Target, a DUF5667 domain-containing protein: MKRFRKLLLASLALLFLASLAHGQTIQKDYLSNLEADKIRDAETPNERIKLFLTFADDRLKKFQYELDHPSQTRHSEILNYLMNSYIGCVDDASDLIQEGIEKQQNIRAGIDLMSNKAKEFLEILKKISADAKEIEIYKFNLDDAIEGTQDAISDAEKAKKNVAPAPTRRKN

Starting nanobody, numbered sequentially along the chain: QVQLVESGGGLVQPRGSLRLSCAASGFTLSYYSVSWYRQAPGKEREMVSTISRRGDRTNYSDSVKGRFTISRDNAKNTVYLHMNSLKPEDTAVYYCNADYGPGGPWGQGTQVTVSS

In silico complex, binder last:
């Protein structure tokens, strides 16, 4: 037992050191380790924006599923976690867009994707609000997510106007 | 280690004031809305107040409106509950919760006792 454990600890130490050699990944609290790895491994800001919007879509779909198929325990906690995780992902995508504008990065594809996907998300959120199913459980977080999604749409539309339809210059 | 730690409770006279703190460690509180709950002996846990992740939206139960103020300091990873005009019926263990995940962290709570 002690010898086996020492061998296991030595192997884990080598794997940990290899991870440090690849650089540190900043873990977002609401991302799984796999999702955080995907963000770290993405090569461009547009890929990262797309990943966050994919994660936002996943949380919203899981919210709708949990609403229709309540877990036996912690149903309220699951609903509110998923809504907060949704808007966290949208906010992170928006932050990457803003950073990309400031750094003059090539992010037009990410801006267009945000505009299209966030409008789709807003329609889903408004339907959840209108259906009002168990809304007292999550109303505060739903209203926050609607407002945050509207802000993301507004910011993306503003950014599209700053990046004219036929750009002839690109930044590396 | 994901933790929420409540503090600032104590014994106070009626119409007194207390400030409760909810400090997070192991995760970033600014990504979450945070709620204060309380539970008196023999009663169910009830919501007291909620603050949005950016702090621009708040909600209060009817029993505490106008007397309690929730606030957050995201730089300190902490949420506060400022309690004024305390009444004996405010006596309870106070808990905070961030919607971090199912079975998310709950601390031991902090006891508030308002003497009669």
């Amino acid at each position: 037992m002690k010898r086996f454990r020492k061998l296991l600890l030595a192997s884990l130490a080598l794997l940990f050191l290899a991870s440090l050699a690849h650089g540190q990944t900043i873990q977002k609290d609401y991302l799984s380790n796999l999702e955080a790895d995907k963000i770290r491994d993405a090569e461009t800001p547009n890929e990262r924006i797309k990943l966050f919007l994919t994660f936002a879509d996943d949380r919203l779909k899981k919210f709708q599923y949990e609403l229709d198929h309540p877990s036996q325990t912690r149903h309220s906690e699951i609903l509110n976690y998923l809504m907060n995780s949704y808007i966290g992902c949208v906010d992170d995508a928006s932050d990457l867009i803003q950073e990309g504008i400031e750094k003059q990065q090539n992010i037009r594809a990410g801006i267009d994707l945000m505009s299209n996907k966030a409008k789709e998300f807003l329609e889903i959120l408004k339907k959840i609000s209108a259906d009002a199913k168990e809304i007292e459980i999550y109303k505060f977080n739903l209203d926050d997510a609607i407002e945050g999604t509207q802000d993301a749409i507004s910011d993306a539309e503003k950014a599209k106007k700053n990046v004219a339809p036929a750009p002839t210059r690109r930044k590396n | 280690q994901v933790q929420l730690v409540e503090s600032g409770g104590g014994l106070v006279q009626p119409r007194g004031s207390l400030r409760l703190s909810c400090a997070a460690s192991g995760f970033t509180l600014s990504y979450y809305s945070v709620s204060w709950y309380r539970q008196a002996p023999g009663k169910e846990r009830e919501m007291v107040s909620t603050i949005s992740r950016r702090g621009d939206r708040t909600n209060y139960s009817d029993s505490v409106k106008g007397r309690f103020t929730i606030s957050r300091d995201n730089a300190k990873n902490t949420v506060y509950l400022h309690m004024n005009s305390l009444k004996p019926e405010d006596t309870a263990v106070y808990y905070c919760n961030a919607d971090y995940g199912p079975g998310g962290p709950w601390g031991q709570g902090t006891q508030v006792t308002v003497s009669s």

All structures and outcomes here were computed predictions, untested by experiment.

## Variant 1: Y100F

Binder Y100, in CDR3, rested against target D29. With Y100F, the binder was predicted to grip far more loosely than the starting design, which remained the template. No reliable pose emerged. Only a hydroxyl was removed, and the original contact did not explain so large a loss.

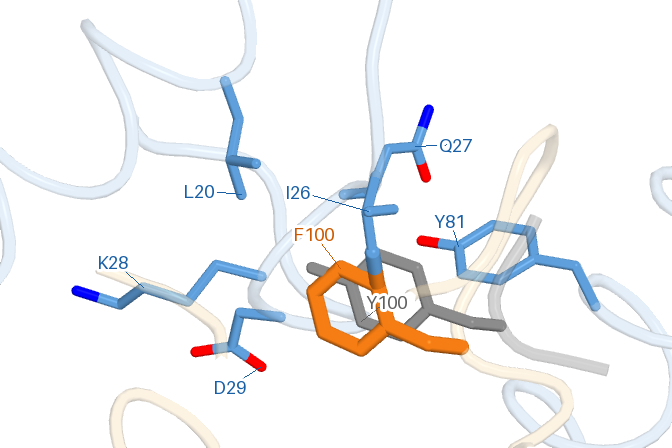
Y100F near target D29 and Y81, with the old side chain gray, the new one orange and target residues blue. Only one of the repeated predictions is pictured each time, with dashes for its possible hydrogen bonds; the discussion ignores those that don't recur across predictions.

## Variant 2: P102Q

Binder P102, in CDR3, lay against target R74 and I78. P102Q gave a worse predicted binder. The model could not place it confidently; proline's rigid ring may have been holding the loop in shape.

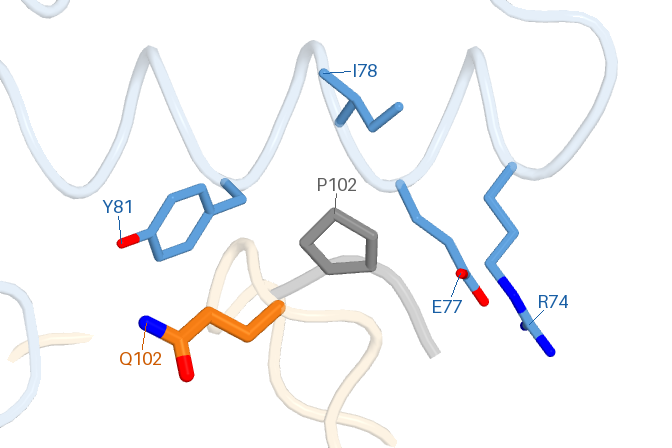
P102Q laid onto the template's pose, beside target R74, E77, I78 and Y81.

## Variant 3: P102F

P102F put an aromatic ring where proline met target R74 and I78. The model expected binding to fall. The pose was again uncertain, suggesting that hydrophobicity could not replace proline's shape.

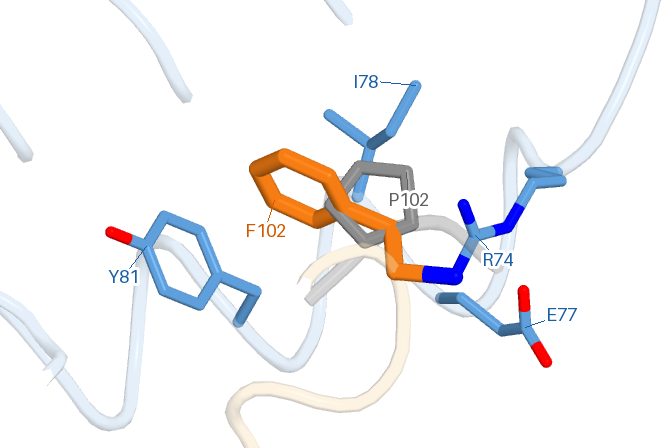
P102F beside target R74, E77, I78 and Y81.

## Variant 4: G101R

Binder G101, in CDR3, only grazed target E77 and Y81. For predicted binding, G101R was beneficial, and it entered the template. Arginine hydrogen-bonded to the backbone of target D29, while binder P102 gained contact with target E77. The long side chain probably supplied an anchor beyond glycine's reach.

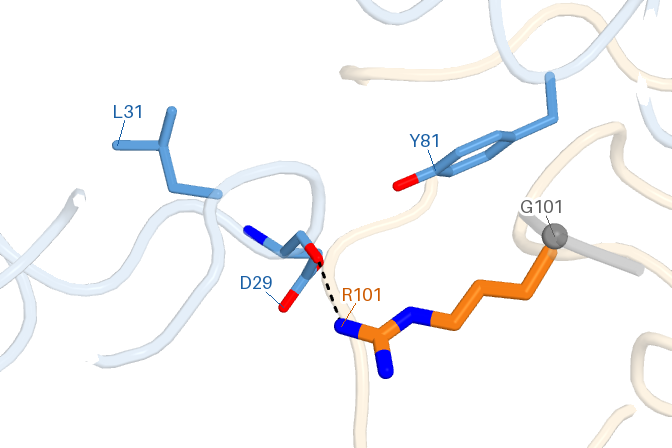
G101R with target D29, L31 and Y81.

## Variant 5: S52K

Binder S52, in CDR2, sat against target F140. Once S52K was made, the modelled grip was far looser than the template's. No dependable pose was found; lysine was perhaps too long for the space.

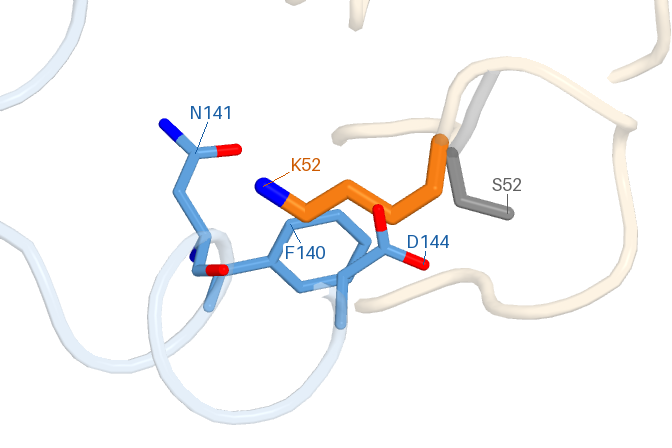
S52K superimposed on the template's pose, near target F140, N141 and D144.

## Variant 6: S52A

S52A removed the hydroxyl from the same serine beside target F140. The result was essentially no change in predicted binding, and the template kept serine. Alanine still touched F140, although binder Y32 lost a hydrogen bond to target D29. The serine hydroxyl seemed dispensable.

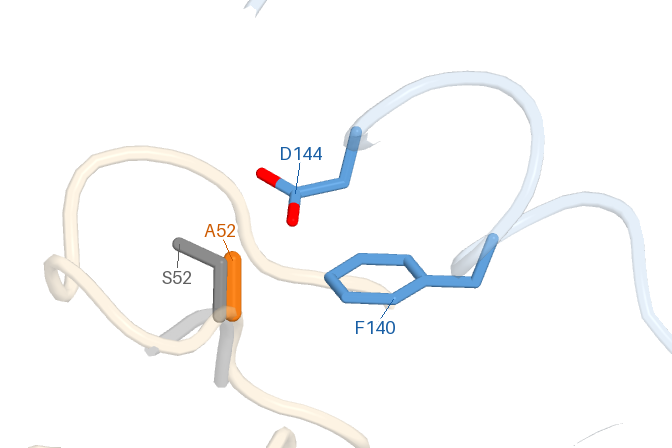
S52A with target F140 and D144.

## Variant 7: N59H

Binder N59, in CDR2, also leaned on target F140. For N59H, the model expected binding to hold, and the mutation was not kept. Histidine made the same contact, its ring apparently adding little.

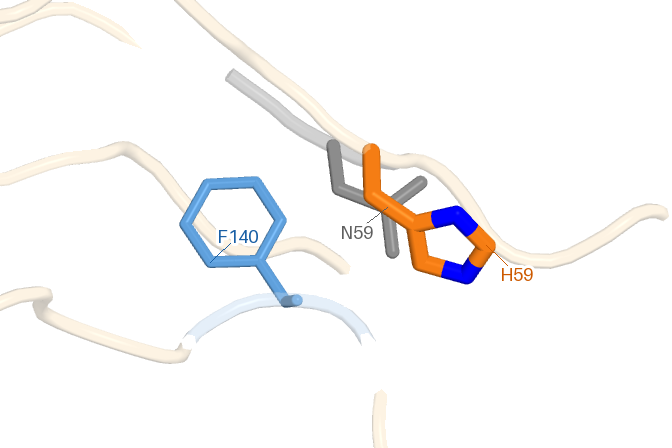
N59H beside target F140.

## Variant 8: R53F

Binder R53, in CDR2, touched target I87 and formed salt bridges with target D91 and D144. R53F was strongly detrimental to predicted binding. The complex had no trustworthy pose, plausibly because phenylalanine offered those acids neither charge nor hydrogen bonds.

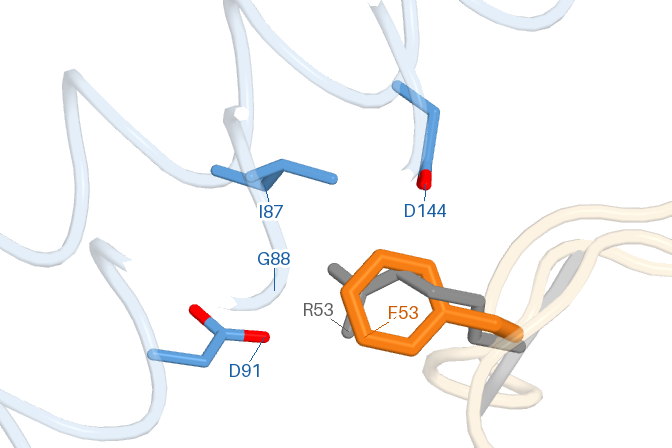
R53F among target I87, G88, D91 and D144.

## Variant 9: G103E

The backbone of binder G103, in CDR3, hydrogen-bonded to target E77. With G103E, the binder was expected to hold the target far more loosely. Its placement was uncertain. Repulsion from E77 was one possible cause, and the loss of glycine's small size and flexibility another.

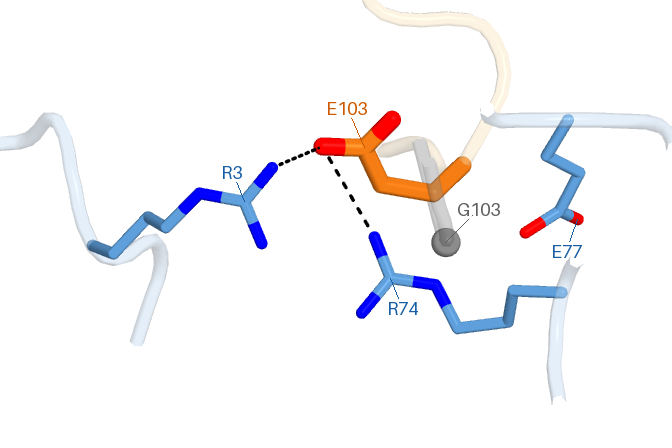
G103E near target R3, R74 and E77.

## Variant 10: S33D

Binder S33, in CDR1, touched target F140 and hydrogen-bonded to target N141. S33D made a worse binder in the prediction. Aspartate sat near target D144, and repulsion likely drove the accompanying shift in pose. Binder R54 and R57 gained salt bridges to target D95 and D91 respectively, but binder T28 and Y31 lost hydrogen bonds to target D29 and K28.

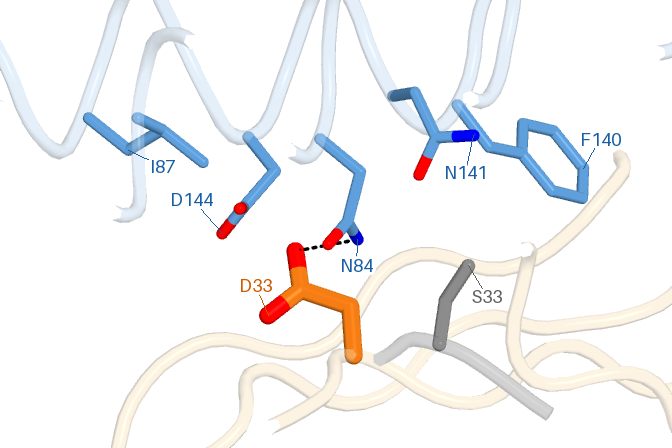
S33D with target N84, F140, N141 and D144.

## Variant 11: G103A

G103A added just a methyl group to the glycine whose backbone bonded to target E77. The model expected binding to fall steeply. No convincing pose remained. Since uncharged alanine fared as poorly as glutamate, this position probably needed glycine's compactness or backbone freedom.

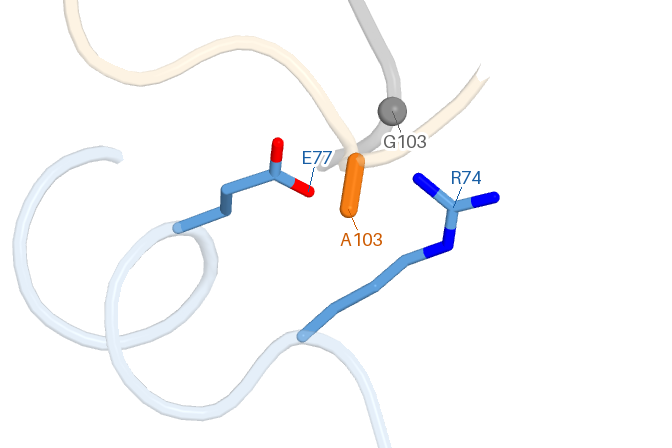
G103A laid onto the template's pose, beside target R74 and E77.

## Variant 12: R57K

In the template, binder R57 of CDR2 touched target F140 and formed a salt bridge with target E147. For modelled binding, R57K was roughly neutral, and arginine stayed. Lysine preserved both interactions, though binder Y32 lost contact with target D29. Either positive side chain seemed adequate.

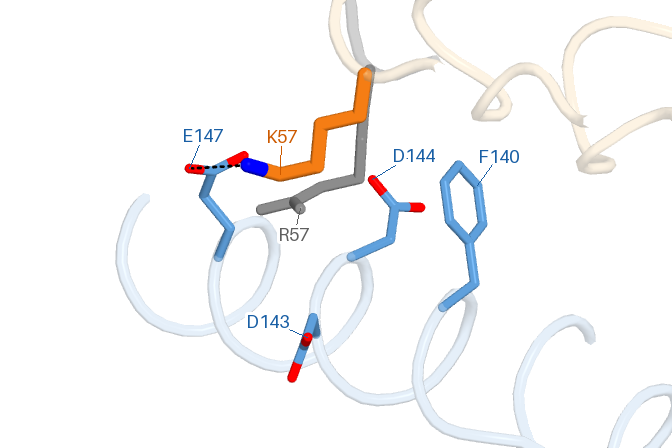
R57K with target F140, D143, D144 and E147.

## Variant 13: D99L

Binder D99, in CDR3, contacted target N80 and hydrogen-bonded to target N84 and N141. After D99L, the predicted grip was about as tight as the template's, and the mutation was not carried forward. Leucine lay against N80 and N84, and binder W106 gained a hydrogen bond to target E77. These gains may have offset the loss of aspartate's bonds and of other links, including binder T28 to target D29 and binder R53 to target I87 and D144.

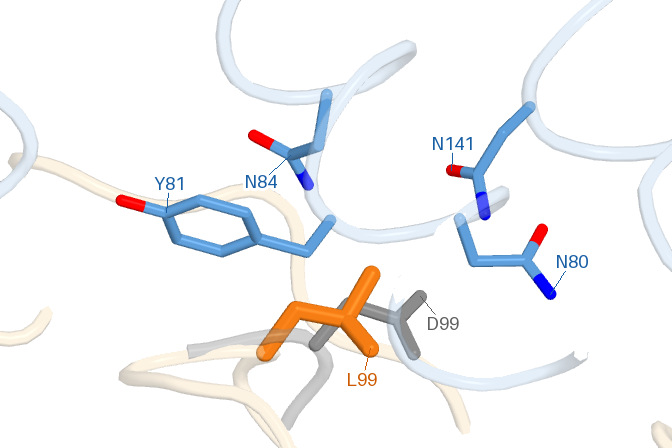
D99L among target N80, Y81, N84 and N141.

## Variant 14: S52N

S52N replaced the serine against target F140 with a slightly larger amide. This gave a better predicted binder and a new template, which retained G101R. Asparagine kept the F140 contact and reached target D144 with a hydrogen bond. Binder S33 gained a backbone hydrogen bond to target N84, while binder Y100 lost contact with target D29. The amide was apparently long enough to engage the acid without crowding the site.

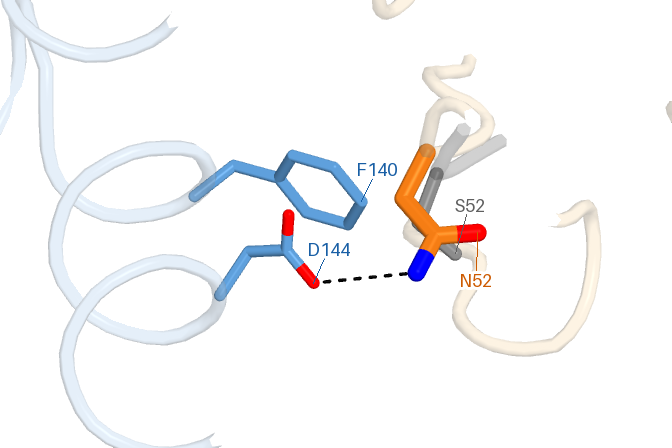
S52N beside target F140 and D144.

## Variant 15: N52M

Binder N52 touched target F140 and D144 and hydrogen-bonded to the latter. For N52M, the model expected binding to drop sharply. Methionine touched both residues without the hydrogen bond, and the pose shifted, breaking backbone bonds from binder T28 and S33 to target D29 and N84 respectively. Because alanine had been tolerated and lysine had not, excess length was a likelier explanation than lost polarity alone.

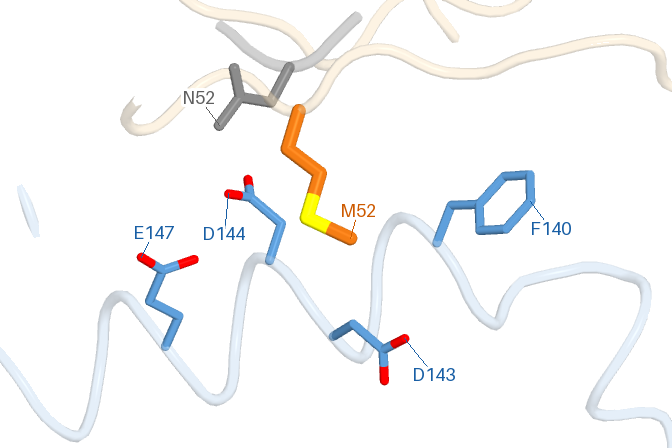
N52M with target F140, D143, D144 and E147.

## Variant 16: P102R

Binder P102 was by now nestled among target R74, E77, I78 and Y81. P102R was highly detrimental to computed binding. As with glutamine and phenylalanine, no reliable pose emerged, again pointing to proline's shape. Repulsion from R74 may have added to the cost.

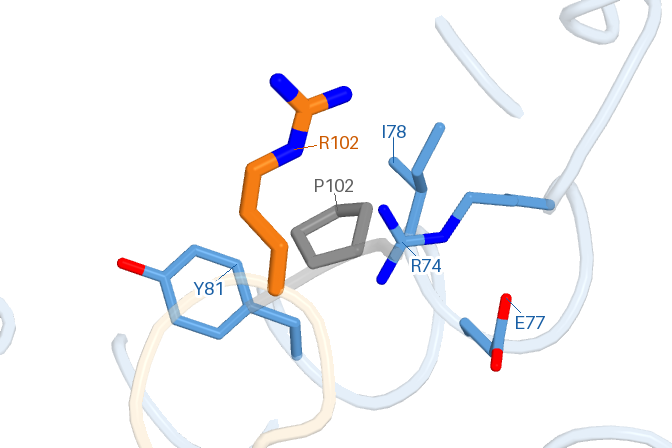
P102R superimposed on the template's pose, among target R74, E77, I78 and Y81.

## Variant 17: S33T

Binder S33 hydrogen-bonded to target N141 and, through its backbone, to target N84. Once S33T was made, the binder was predicted to grip far more tightly, and the mutation joined the template. Threonine kept both bonds, added another to N84 and pressed against target F140, although binder R53 lost its links to target I87 and D144. The extra methyl probably filled space and oriented the hydroxyl without introducing a charge, as aspartate had done.

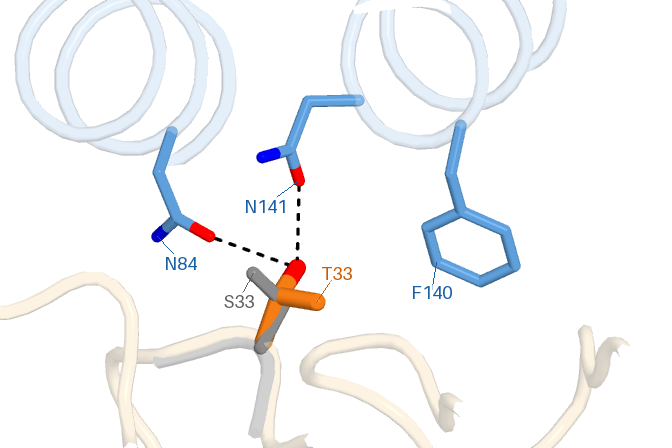
S33T with target N84, F140 and N141.

## Variant 18: Y32T

Binder Y32, in CDR1, rested on target D29. Y32T yielded a worse predicted binder, so tyrosine stayed. Threonine merely brushed target N84, although binder R53 recovered its links to target I87 and D144. The shorter side chain presumably could not replace the ring's contact with the target loop.

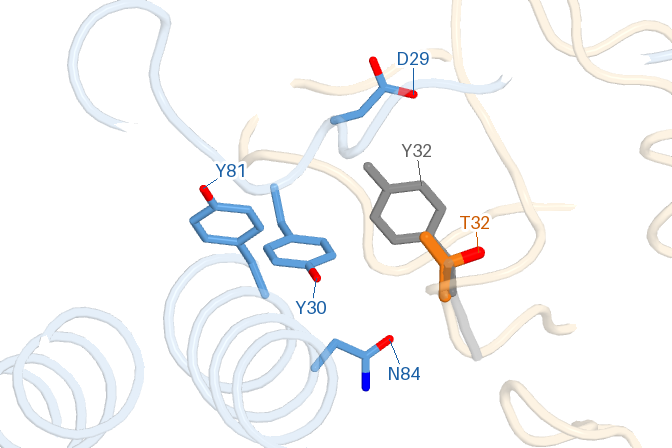
Y32T near target D29, Y30, Y81 and N84.

## Final design

The best design combined G101R, S52N and S33T. It had a confidently modelled interface and was predicted to bind far better than the starting nanobody.

Final sequence: QVQLVESGGGLVQPRGSLRLSCAASGFTLSYYTVSWYRQAPGKEREMVSTINRRGDRTNYSDSVKGRFTISRDNAKNTVYLHMNSLKPEDTAVYYCNADYRPGGPWGQGTQVTVSS

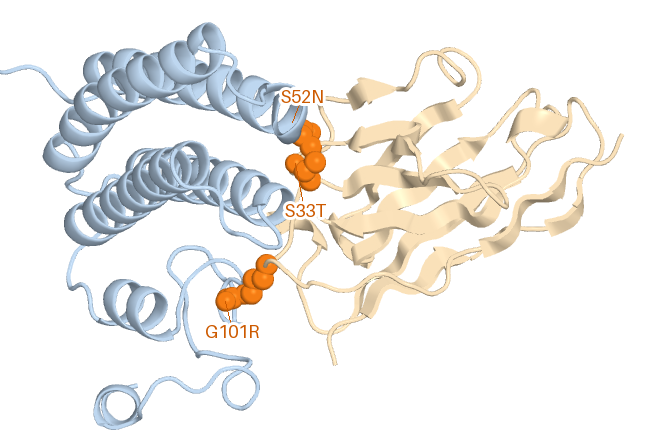
The final complex, with the target pale blue, the binder pale orange and the side chains changed by S33T, S52N and G101R as orange spheres.

## What the predictions favored

Around target N84, F140, N141 and D144, the predictions favored compact, neutral side chains able to hydrogen-bond: threonine at binder position 33 and asparagine at 52. The target's acidic helical surface suited positive CDR2 residues, with binder R53 and R54 facing target D91, and arginine or lysine at 57 facing target E147. The target loop around D29 favored binder R101 reaching its backbone and Y32 resting against it. Near target E77, no tested replacement matched binder P102 or G103, while binder positions 59 and 99 accepted histidine and leucine without gain.

The changes to avoid in the binder, by these predictions, were an acid at 33, long side chains at 52, phenylalanine in place of R53, trimming Y32 or Y100, and disturbing the proline-glycine pair in CDR3.